Designing a minibinder for an anti-sigma factor antagonist, substitution by substitution

The target is an anti-sigma factor antagonist from Pseudonocardia.

Target sequence: MTGPGVLTLSWSHPEDGDATVGMTGDLDYATADRLLAEVIAEAAVPGTERIVLDCAELVFCDSHGLAVLLMIRRRTAAAGVDLALDNRPARLDRLLAITGTAELLTGAVPQARSQS

Starting binder, a minibinder: SSKREAAEYANYANAALIAMKEGVISDENIFKLIKELFDNDQYKHAKKIYKKLSKEQKKTFLKEYPKFKKYIKEAQQ

The predicted pose of the binder on its target:
């Protein structure tokens, strides 16, 4: 069984104005507020234009984790900082689809009927 | 694994309630989730979401999923 929620955050700055945080583990009631605090702090760094949440190693996201993602979206928009959620695992995409939050958080419509 | 499945359904229900409060989830997705919860014996979670629906949404949902109507009658006692 899973123990207490664990989330490891790894920041990198691949380009000027870009900040990427790799999320490893669980984004839940025990860990999500720490992600929020670190993203808010990063958005306040002079010169930050874009924050990428790298979801490749994200194992689980509960309802509090979703609430924090929505708050991150709102807070980065208010700061004039772009937000991206990259490398989302299928489990996260299903949560976003079920809740109808995918377009808001990713800017993508999940419908496959595009002309491309 | 059934405990894991129950925890997953509880998470989906709680997340959907957040999305409803934020106004970001469509009726289609709400109804789909209530039906999925009901079909997987998650009756309390299904009822909790149903109770948050508007009167018009409830009418539409019950027309589409009559099985839920019987459950609501039994829970009224």

The structures here are modelled, and the verdicts of better or worse come from computed predictions about the interface, not from measured affinities.

1. E22A swaps a glutamate on the binder's first helix for alanine, and it is predicted to render the binder less sticky toward the target than the parent sequence, which at this point is the starting design. In the parent, Glu22 only grazes the target's Leu70. Ala22 makes no steady contact at all. Alanine is short and uncharged, so the likely reason is simply lost reach. The parent sequence stays as it was.

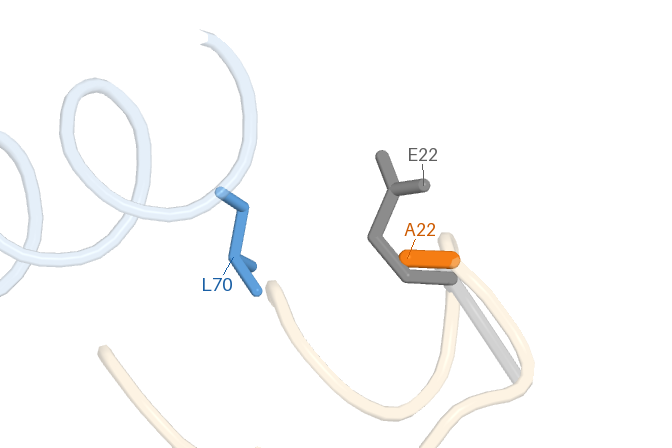
Close-up of E22A, with the old side chain in gray, the new one in orange and the target's Leu70 in blue. These views use one predicted model apiece and draw its polar contacts as dashes; a bond that most other predictions lack is treated as absent in the text.

2. The next candidate combines N11E and Y12D on helix 1 with V24E in the loop that follows it. It looks like a much worse binder than the parent sequence, by prediction. In the parent, Asn11 rests against the target's Phe60 and Asp62, and its side chain hydrogen-bonds to the backbone of Cys61 and Ser63. Tyr12 covers Arg94, Leu95 and Ile98 and hydrogen-bonds to Arg94, while Val24 sits against Leu104. With the three acids in place, the model can't settle on a trustworthy placement, so there are no new contacts to read. Adding negative charge near Asp62 and the greasy Leu95, Ile98 and Leu104 is a plausible cause, but the blame can't be divided. The parent is unchanged.

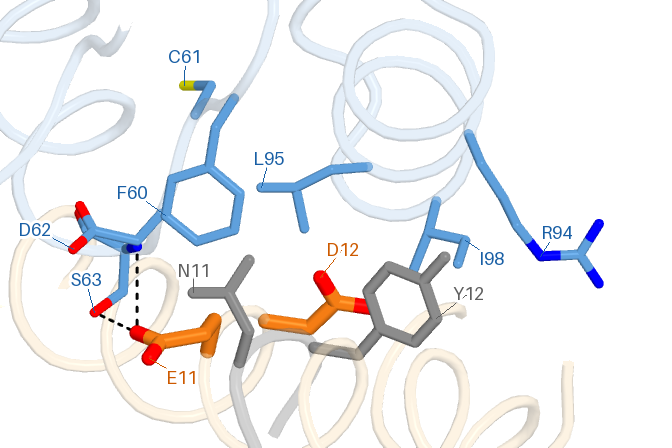
Close-up of N11E and Y12D, with the target's Phe60, Cys61, Asp62, Ser63, Arg94, Leu95 and Ile98.

3. Here Y12I on helix 1, I25V in the loop and L33A on helix 2 arrive together. Status of the trio: predicted affinity diminished versus the parent sequence. Ile12 still meets the target's Ile98 but gives up Arg94, including the hydrogen bond, and Leu95. Val25 leans on Gly100 where Ile25 leaned on Thr99, and Ala33 stays against Ile98 as Leu33 did. Elsewhere, the binder's Glu28 picks up a salt bridge with the target's Arg113, which evidently doesn't make up the difference. All three new side chains are smaller, so thinner coverage is a reasonable guess, though no single one can be held responsible. The parent is kept.

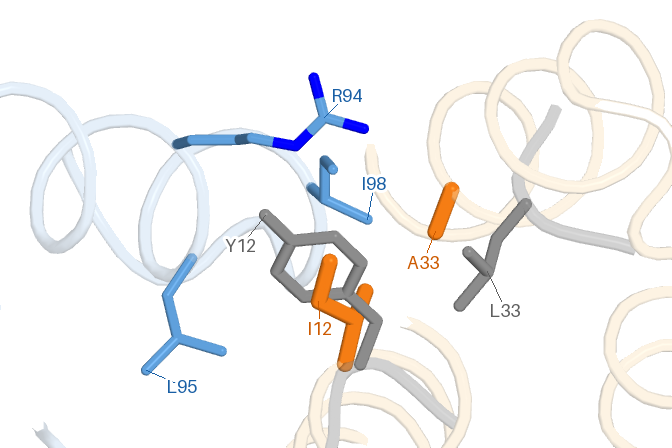
Close-up of Y12I and L33A, with the target's Arg94, Leu95 and Ile98.

4. This candidate carries A19L on helix 1 plus N29D and E36N on helix 2. Against this target, the set is predicted to be strongly unfavorable. In the parent sequence, Ala19 lightly brushes Thr99 and Thr101, Asn29 does the same with Ile98 and Gly100, and Glu36 forms a salt bridge with Arg94. The changed binder can't be placed reliably, so its own contacts are unknown. One loss is easy to infer: asparagine has no charge, so Asn36 can't keep the salt bridge to Arg94. How much the other two contribute stays open. The parent is unchanged.

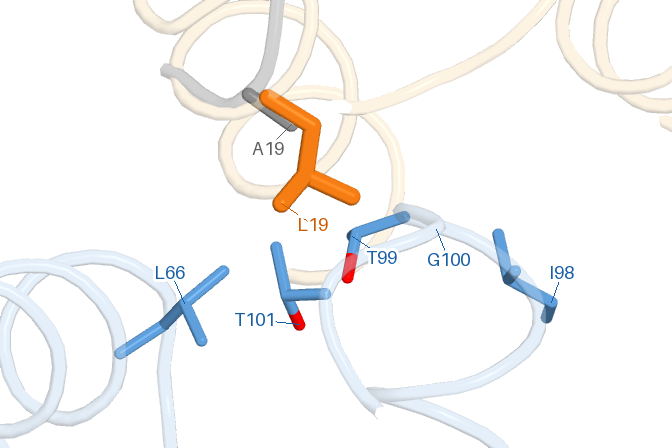
Close-up of A19L laid onto the earlier design's pose, with the target's Leu66, Ile98, Thr99, Gly100 and Thr101.

5. A16R is a single substitution in the middle of helix 1, and with it the interface with the target is predicted to become much weaker. Ala16 is a small residue lightly touching the target's Thr99 in the parent sequence. With Arg16, the model finds no placement it can trust. Arginine is long and charged, so it probably crowds a spot where only a small side chain was sitting. Because nothing else changed, this result does belong to position 16. The parent stays.

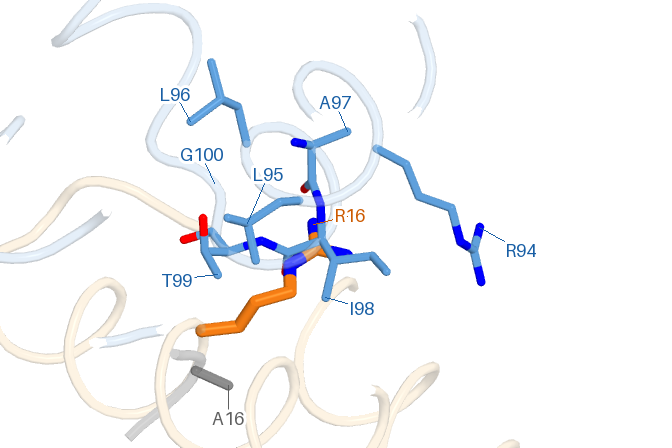
Close-up of A16R laid onto the earlier design's pose, with the target's Arg94, Leu95, Leu96, Ala97, Ile98, Thr99 and Gly100.

6. Y12L and N14S on helix 1 come with N29P on helix 2. Following these changes, the binder is expected to hold the target far less tightly than the parent sequence does. Tyr12 is the major contact of the group, covering Arg94, Leu95 and Ile98 and hydrogen-bonding to Arg94. Asn14 only skims the target's Ser63, and Asn29 skims Ile98 and Gly100. The new binder's pose is again too uncertain to interpret. Leucine has neither a ring nor a hydroxyl, so the hydrogen bond to Arg94 can't survive, which may be part of the story. The parent is kept.

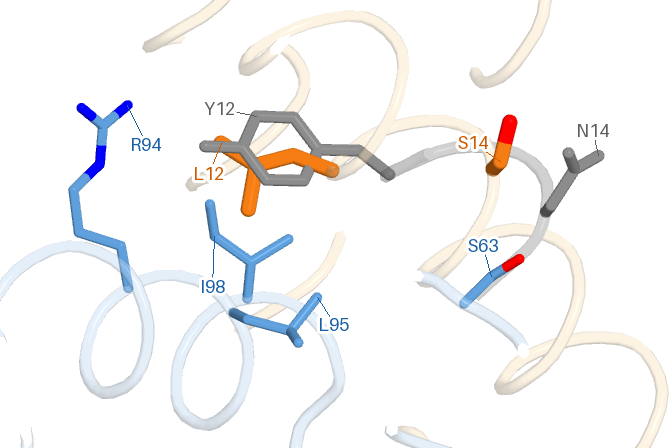
Close-up of Y12L and N14S, with the target's Ser63, Arg94, Leu95 and Ile98.

7. I25E puts an acid in the loop after helix 1, and it is predicted to leave the binder less sticky toward the target than the parent sequence. The contact itself survives: Glu25 sits against the target's Thr99, just as Ile25 did. The loss therefore seems to depend on what kind of side chain occupies the spot, not on whether the spot is touched. The parent sequence is unchanged.

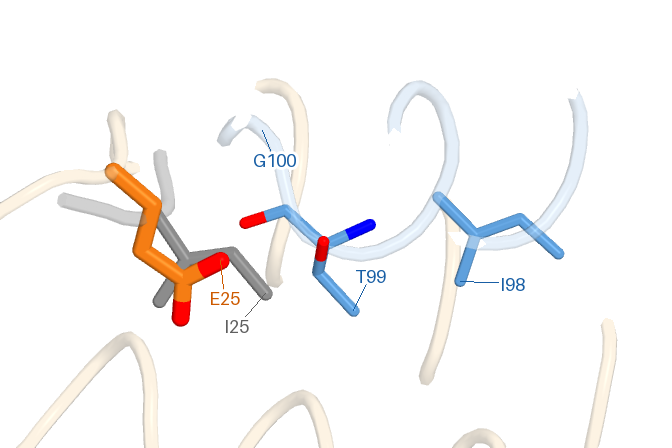
Close-up of I25E, with the target's Ile98, Thr99 and Gly100.

8. I18V trims one carbon from a side chain on helix 1. The variant looks like a far better binder than the parent sequence, by prediction. Val18 keeps the same neighbors as Ile18, the target's Ser63 and Ala67. Nearby on the same helix, Glu22 now lies firmly against Leu70, where before it only grazed it. A slightly slimmer residue may let the helix settle better, though the contacts only hint at this. I18V is carried forward, and the design that contains it becomes the parent sequence.

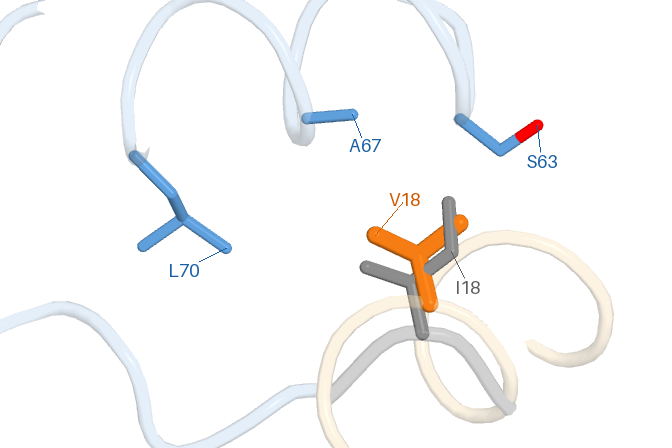
Close-up of I18V, with the target's Ser63, Ala67 and Leu70.

9. I25F returns to the loop, now in the I18V background. Status of the substitution: predicted affinity greatly diminished versus the parent sequence. Phe25 keeps the contact with the target's Thr99 and adds one with Gly100, so more contact doesn't mean a better prediction here. The aromatic ring is bulkier than isoleucine and may simply be too big for this place. The parent stays.

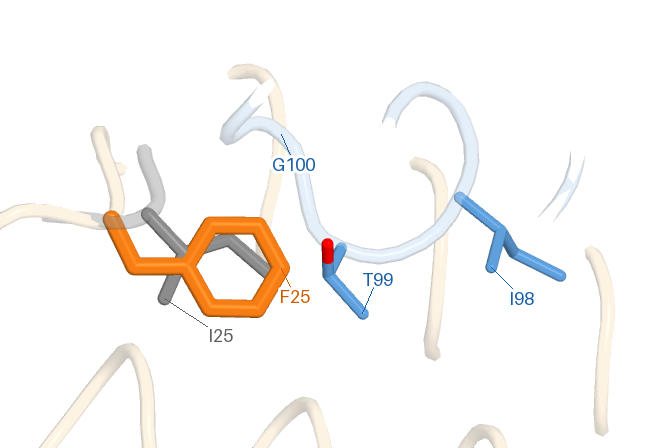
Close-up of I25F, with the target's Ile98, Thr99 and Gly100.

10. I25L tries a gentler change at the same loop position. Against the target, it is predicted to be strongly unfavorable. Leu25 touches Thr99 and also Gly100, much as phenylalanine does. Leucine and isoleucine have the same number of atoms and the same greasy character, differing only in where they branch. Side-chain shape, then, is the likeliest explanation. The parent is unchanged.

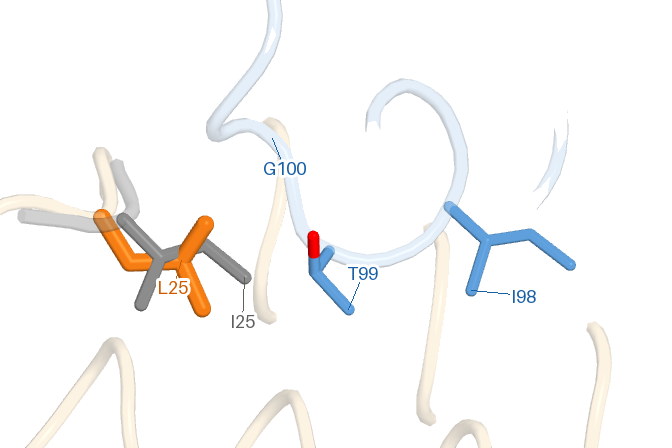
Close-up of I25L, with the target's Ile98, Thr99 and Gly100.

11. V24M and I25A in the loop are joined by L33F on helix 2. With all three, the interface is predicted to become much weaker than the parent sequence's. Met24 keeps Val24's contacts with the target's Leu70 and Leu104 and adds Arg74. Phe33 stays against Ile98, as Leu33 was. Ala25, however, only skims Thr99, where Ile25 had a proper hold. Alanine is probably too small to fill that spot, but the other two changes can't be cleared. The parent is kept.

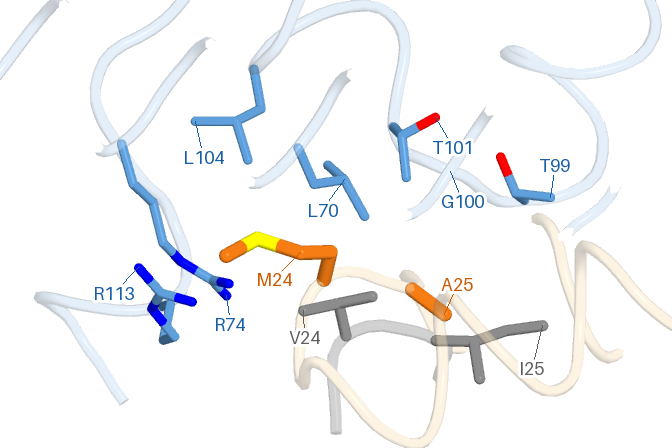
Close-up of V24M and I25A, with the target's Leu70, Arg74, Thr99, Gly100, Thr101, Leu104 and Arg113.

12. This candidate groups N29H and F38L on helix 2 with L53M in a loop farther along the binder. Following these changes, the binder is predicted to bind the target more tightly than the parent sequence. His29 rests against Gly100, as Asn29 already did. Positions 38 and 53 have no steady contact with the target before or after. The contacts therefore don't explain the gain, and nothing shows which substitution earns it. All three are carried forward, so the parent sequence now holds I18V, N29H, F38L and L53M.

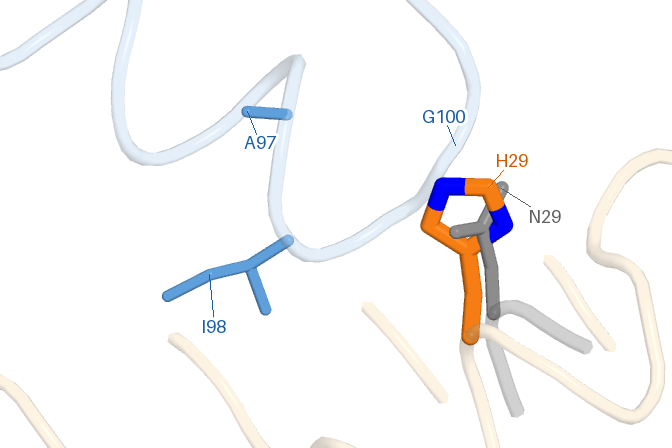
Close-up of N29H, with the target's Ala97, Ile98 and Gly100.

13. I25L comes up again, this time in the new parent sequence. It is predicted to render the binder far less sticky toward the target. The contacts repeat too: Leu25 reaches Thr99 and Gly100, where Ile25 keeps to Thr99. The same outcome in two backgrounds strengthens the inference that branching matters at this position. The parent is unchanged.

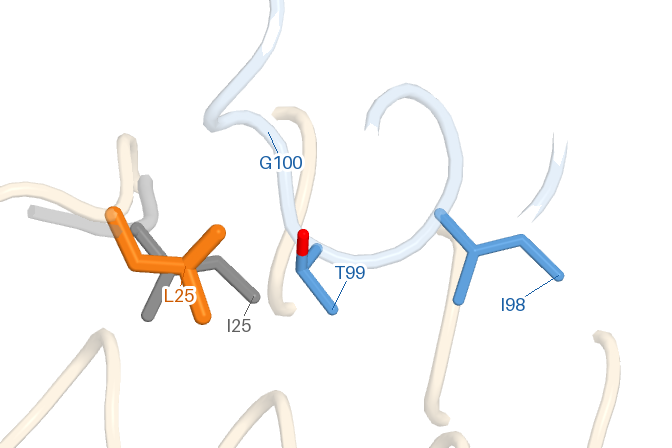
Close-up of I25L in the updated parent sequence, with the target's Ile98, Thr99 and Gly100.

14. Y12F, A16L and E22Y all fall on helix 1. The variant looks like a much worse binder than the parent sequence, by prediction. Phe12 keeps Tyr12's contacts with Arg94, Leu95 and Ile98, and Leu16 skims Ile98 as well as Thr99. The bigger change is at position 22. In the parent, Glu22 lies on Leu70 and forms a salt bridge with Arg74, whereas Tyr22 moves to Ala67 and meets Arg74 only through a hydrogen bond from its own backbone. Asn11 also loses its contact with Asp62 and its hydrogen bond to the backbone of Ser63. An uncharged tyrosine can't replace the salt bridge, which may account for some of the drop. The parent stays.

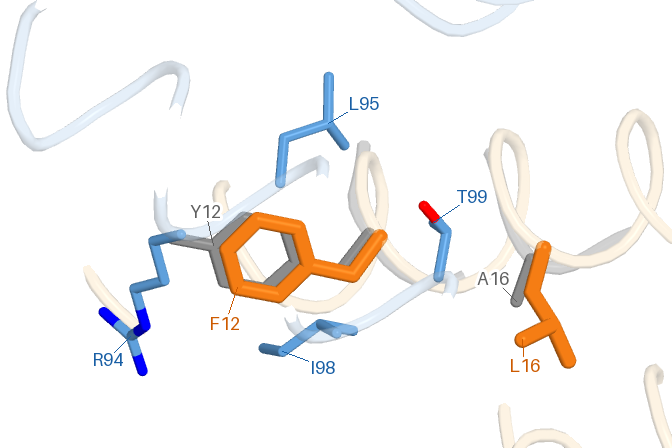
Close-up of Y12F and A16L, with the target's Arg94, Leu95, Ile98 and Thr99.

15. L62E places an acid on helix 4. Status of the substitution: predicted affinity retained, about the same as the parent sequence's. Neither Leu62 nor Glu62 has any steady contact with the target, so even a switch from greasy to charged has little to act on at the interface. With no gain, it isn't carried forward.

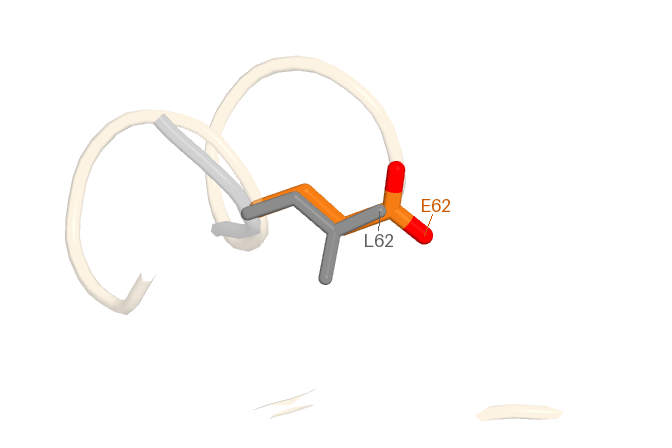
Close-up of L62E, with no target residue near enough to be drawn.

16. E8D and A16L on helix 1 are combined with L33M on helix 2. Against the target, the set is predicted to be strongly unfavorable. In the parent sequence, Glu8 forms a salt bridge with Arg91, Ala16 lightly touches Thr99, and Leu33 sits against Ile98. The altered binder has no dependable pose. Aspartate has the same charge as glutamate but is one carbon shorter, so it may fail to reach Arg91. That remains a guess, since three changes came at once. The parent is unchanged.

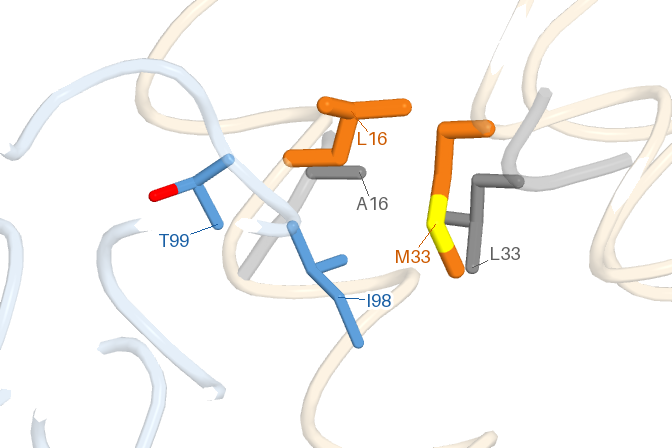
Close-up of L33M and A16L, with the target's Ile98 and Thr99.

17. Y12L and A16V on helix 1 are paired with I25V in the loop. With them, the interface is predicted to become much weaker than in the parent sequence. Leu12 holds on to Leu95 and Ile98 but lets go of Arg94. Val16 gains firmer contact with Ile98 and Thr99, and Val25 stays on Thr99. Leucine has no aromatic ring to offer Arg94, a likely part of the loss, although the three effects can't be separated. The parent is kept.

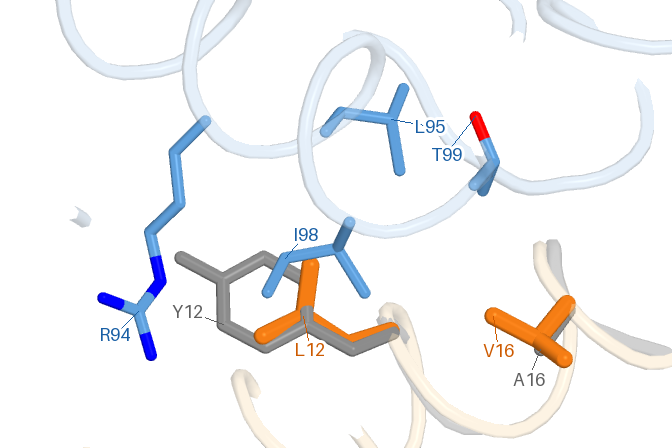
Close-up of Y12L and A16V, with the target's Arg94, Leu95, Ile98 and Thr99.

18. E8L, A19Y and E22K again all sit on helix 1. Following these changes, the binder is predicted to bind the target far less tightly than the parent sequence. Tyr19 gains a good deal: contact with Leu66, Leu70, Thr99 and Thr101, and a side-chain hydrogen bond to the backbone of Ala67. But Leu8 merely rests on Arg91, Lys22 has no steady contact, and the whole binder shifts. Val18 loses Ala67, Val24 loses Leu104, and His29 trades Gly100 for Ala97 and Ile98, the last of which Ile25 now touches too. The likeliest cost is the removal of both acids that paired with target arginines. The parent stays.

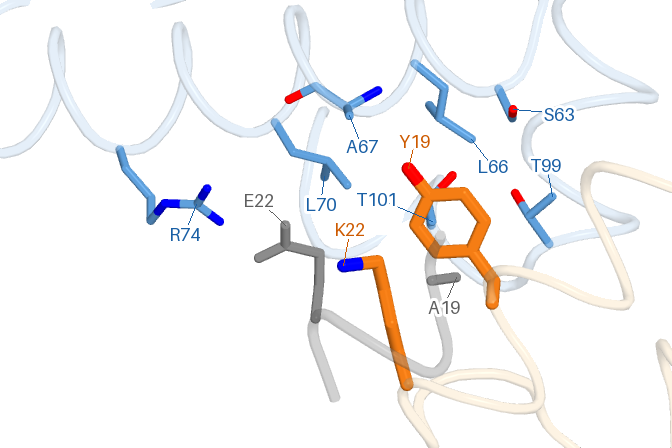
Close-up of A19Y and E22K, with the target's Ser63, Leu66, Ala67, Leu70, Arg74, Thr99 and Thr101.

19. I49V makes a small trim on helix 3, and it is predicted to leave the binder no more or less sticky toward the target than the parent sequence. Position 49 has no steady contact with the target either way. The one difference is that the binder's Arg4 now lies close to the target's Arg91, a pairing of like charges that doesn't visibly move the prediction. I49V isn't carried forward.

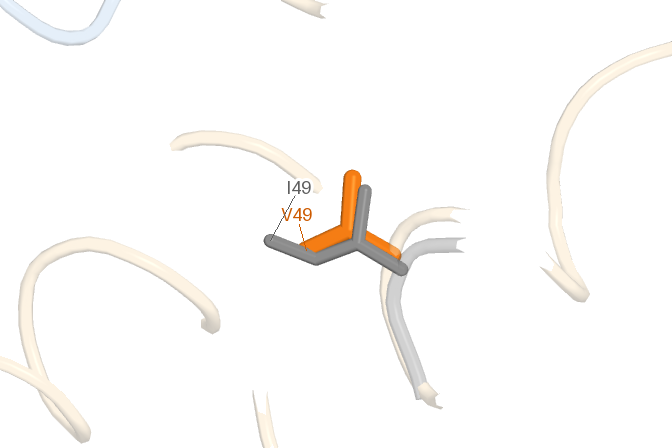
Close-up of I49V, with no target residue near enough to be drawn.

The overall best is therefore the parent sequence from candidate 12, carrying I18V, N29H, F38L and L53M. It is predicted to be far better than the starting design, with a confidently modelled interface.

Final binder: SSKREAAEYANYANAALVAMKEGVISDEHIFKLIKELLDNDQYKHAKKIYKKMSKEQKKTFLKEYPKFKKYIKEAQQ

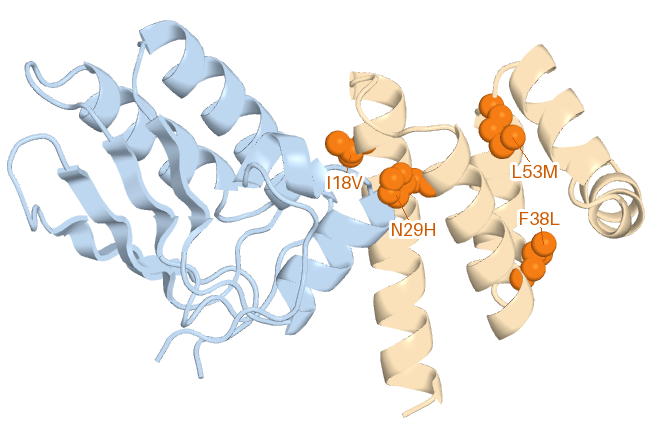
The whole final complex, with the target in pale blue, the binder in pale orange and the side chains that differ from the start as orange spheres.

What does this target want from a binder? The predictions favor a first helix that mixes acids, a polar anchor and compact greasy residues. Glu8 and Glu22 pair with the target's Arg91 and Arg74, and Glu36 on helix 2 pairs with Arg94. Removing Glu22's side chain hurts on its own. Changes to Glu8 and Glu36 were seen only in losing groups, so their value is likely but not isolated. Asn11 suits the Phe60 to Ser63 stretch, where its side chain can hydrogen-bond to the target's backbone. Tyr12 suits Arg94, Leu95 and Ile98: aliphatic replacements lose some of those contacts, while phenylalanine keeps them but was tested only in a losing group.

Size and shape matter along the same helix. Position 18 favors valine over isoleucine against Ser63 and Ala67. Position 16 favors a small residue, and arginine there is clearly disfavored. Position 25 is the strictest in the loop: isoleucine outperforms glutamate, phenylalanine and leucine as single changes, and valine and alanine appear only in losing groups. Val24 and Leu33 offer greasy contact to Leu70 and Leu104, and to Ile98, but no single change tests them.

The things to avoid are a long charged side chain at position 16, loss of the acids facing arginines, and the assumption that more contact means better binding. Positions 49 and 62, away from the interface, tolerate change with little predicted effect. The gain from N29H, F38L and L53M is best treated as a group result whose cause is unknown.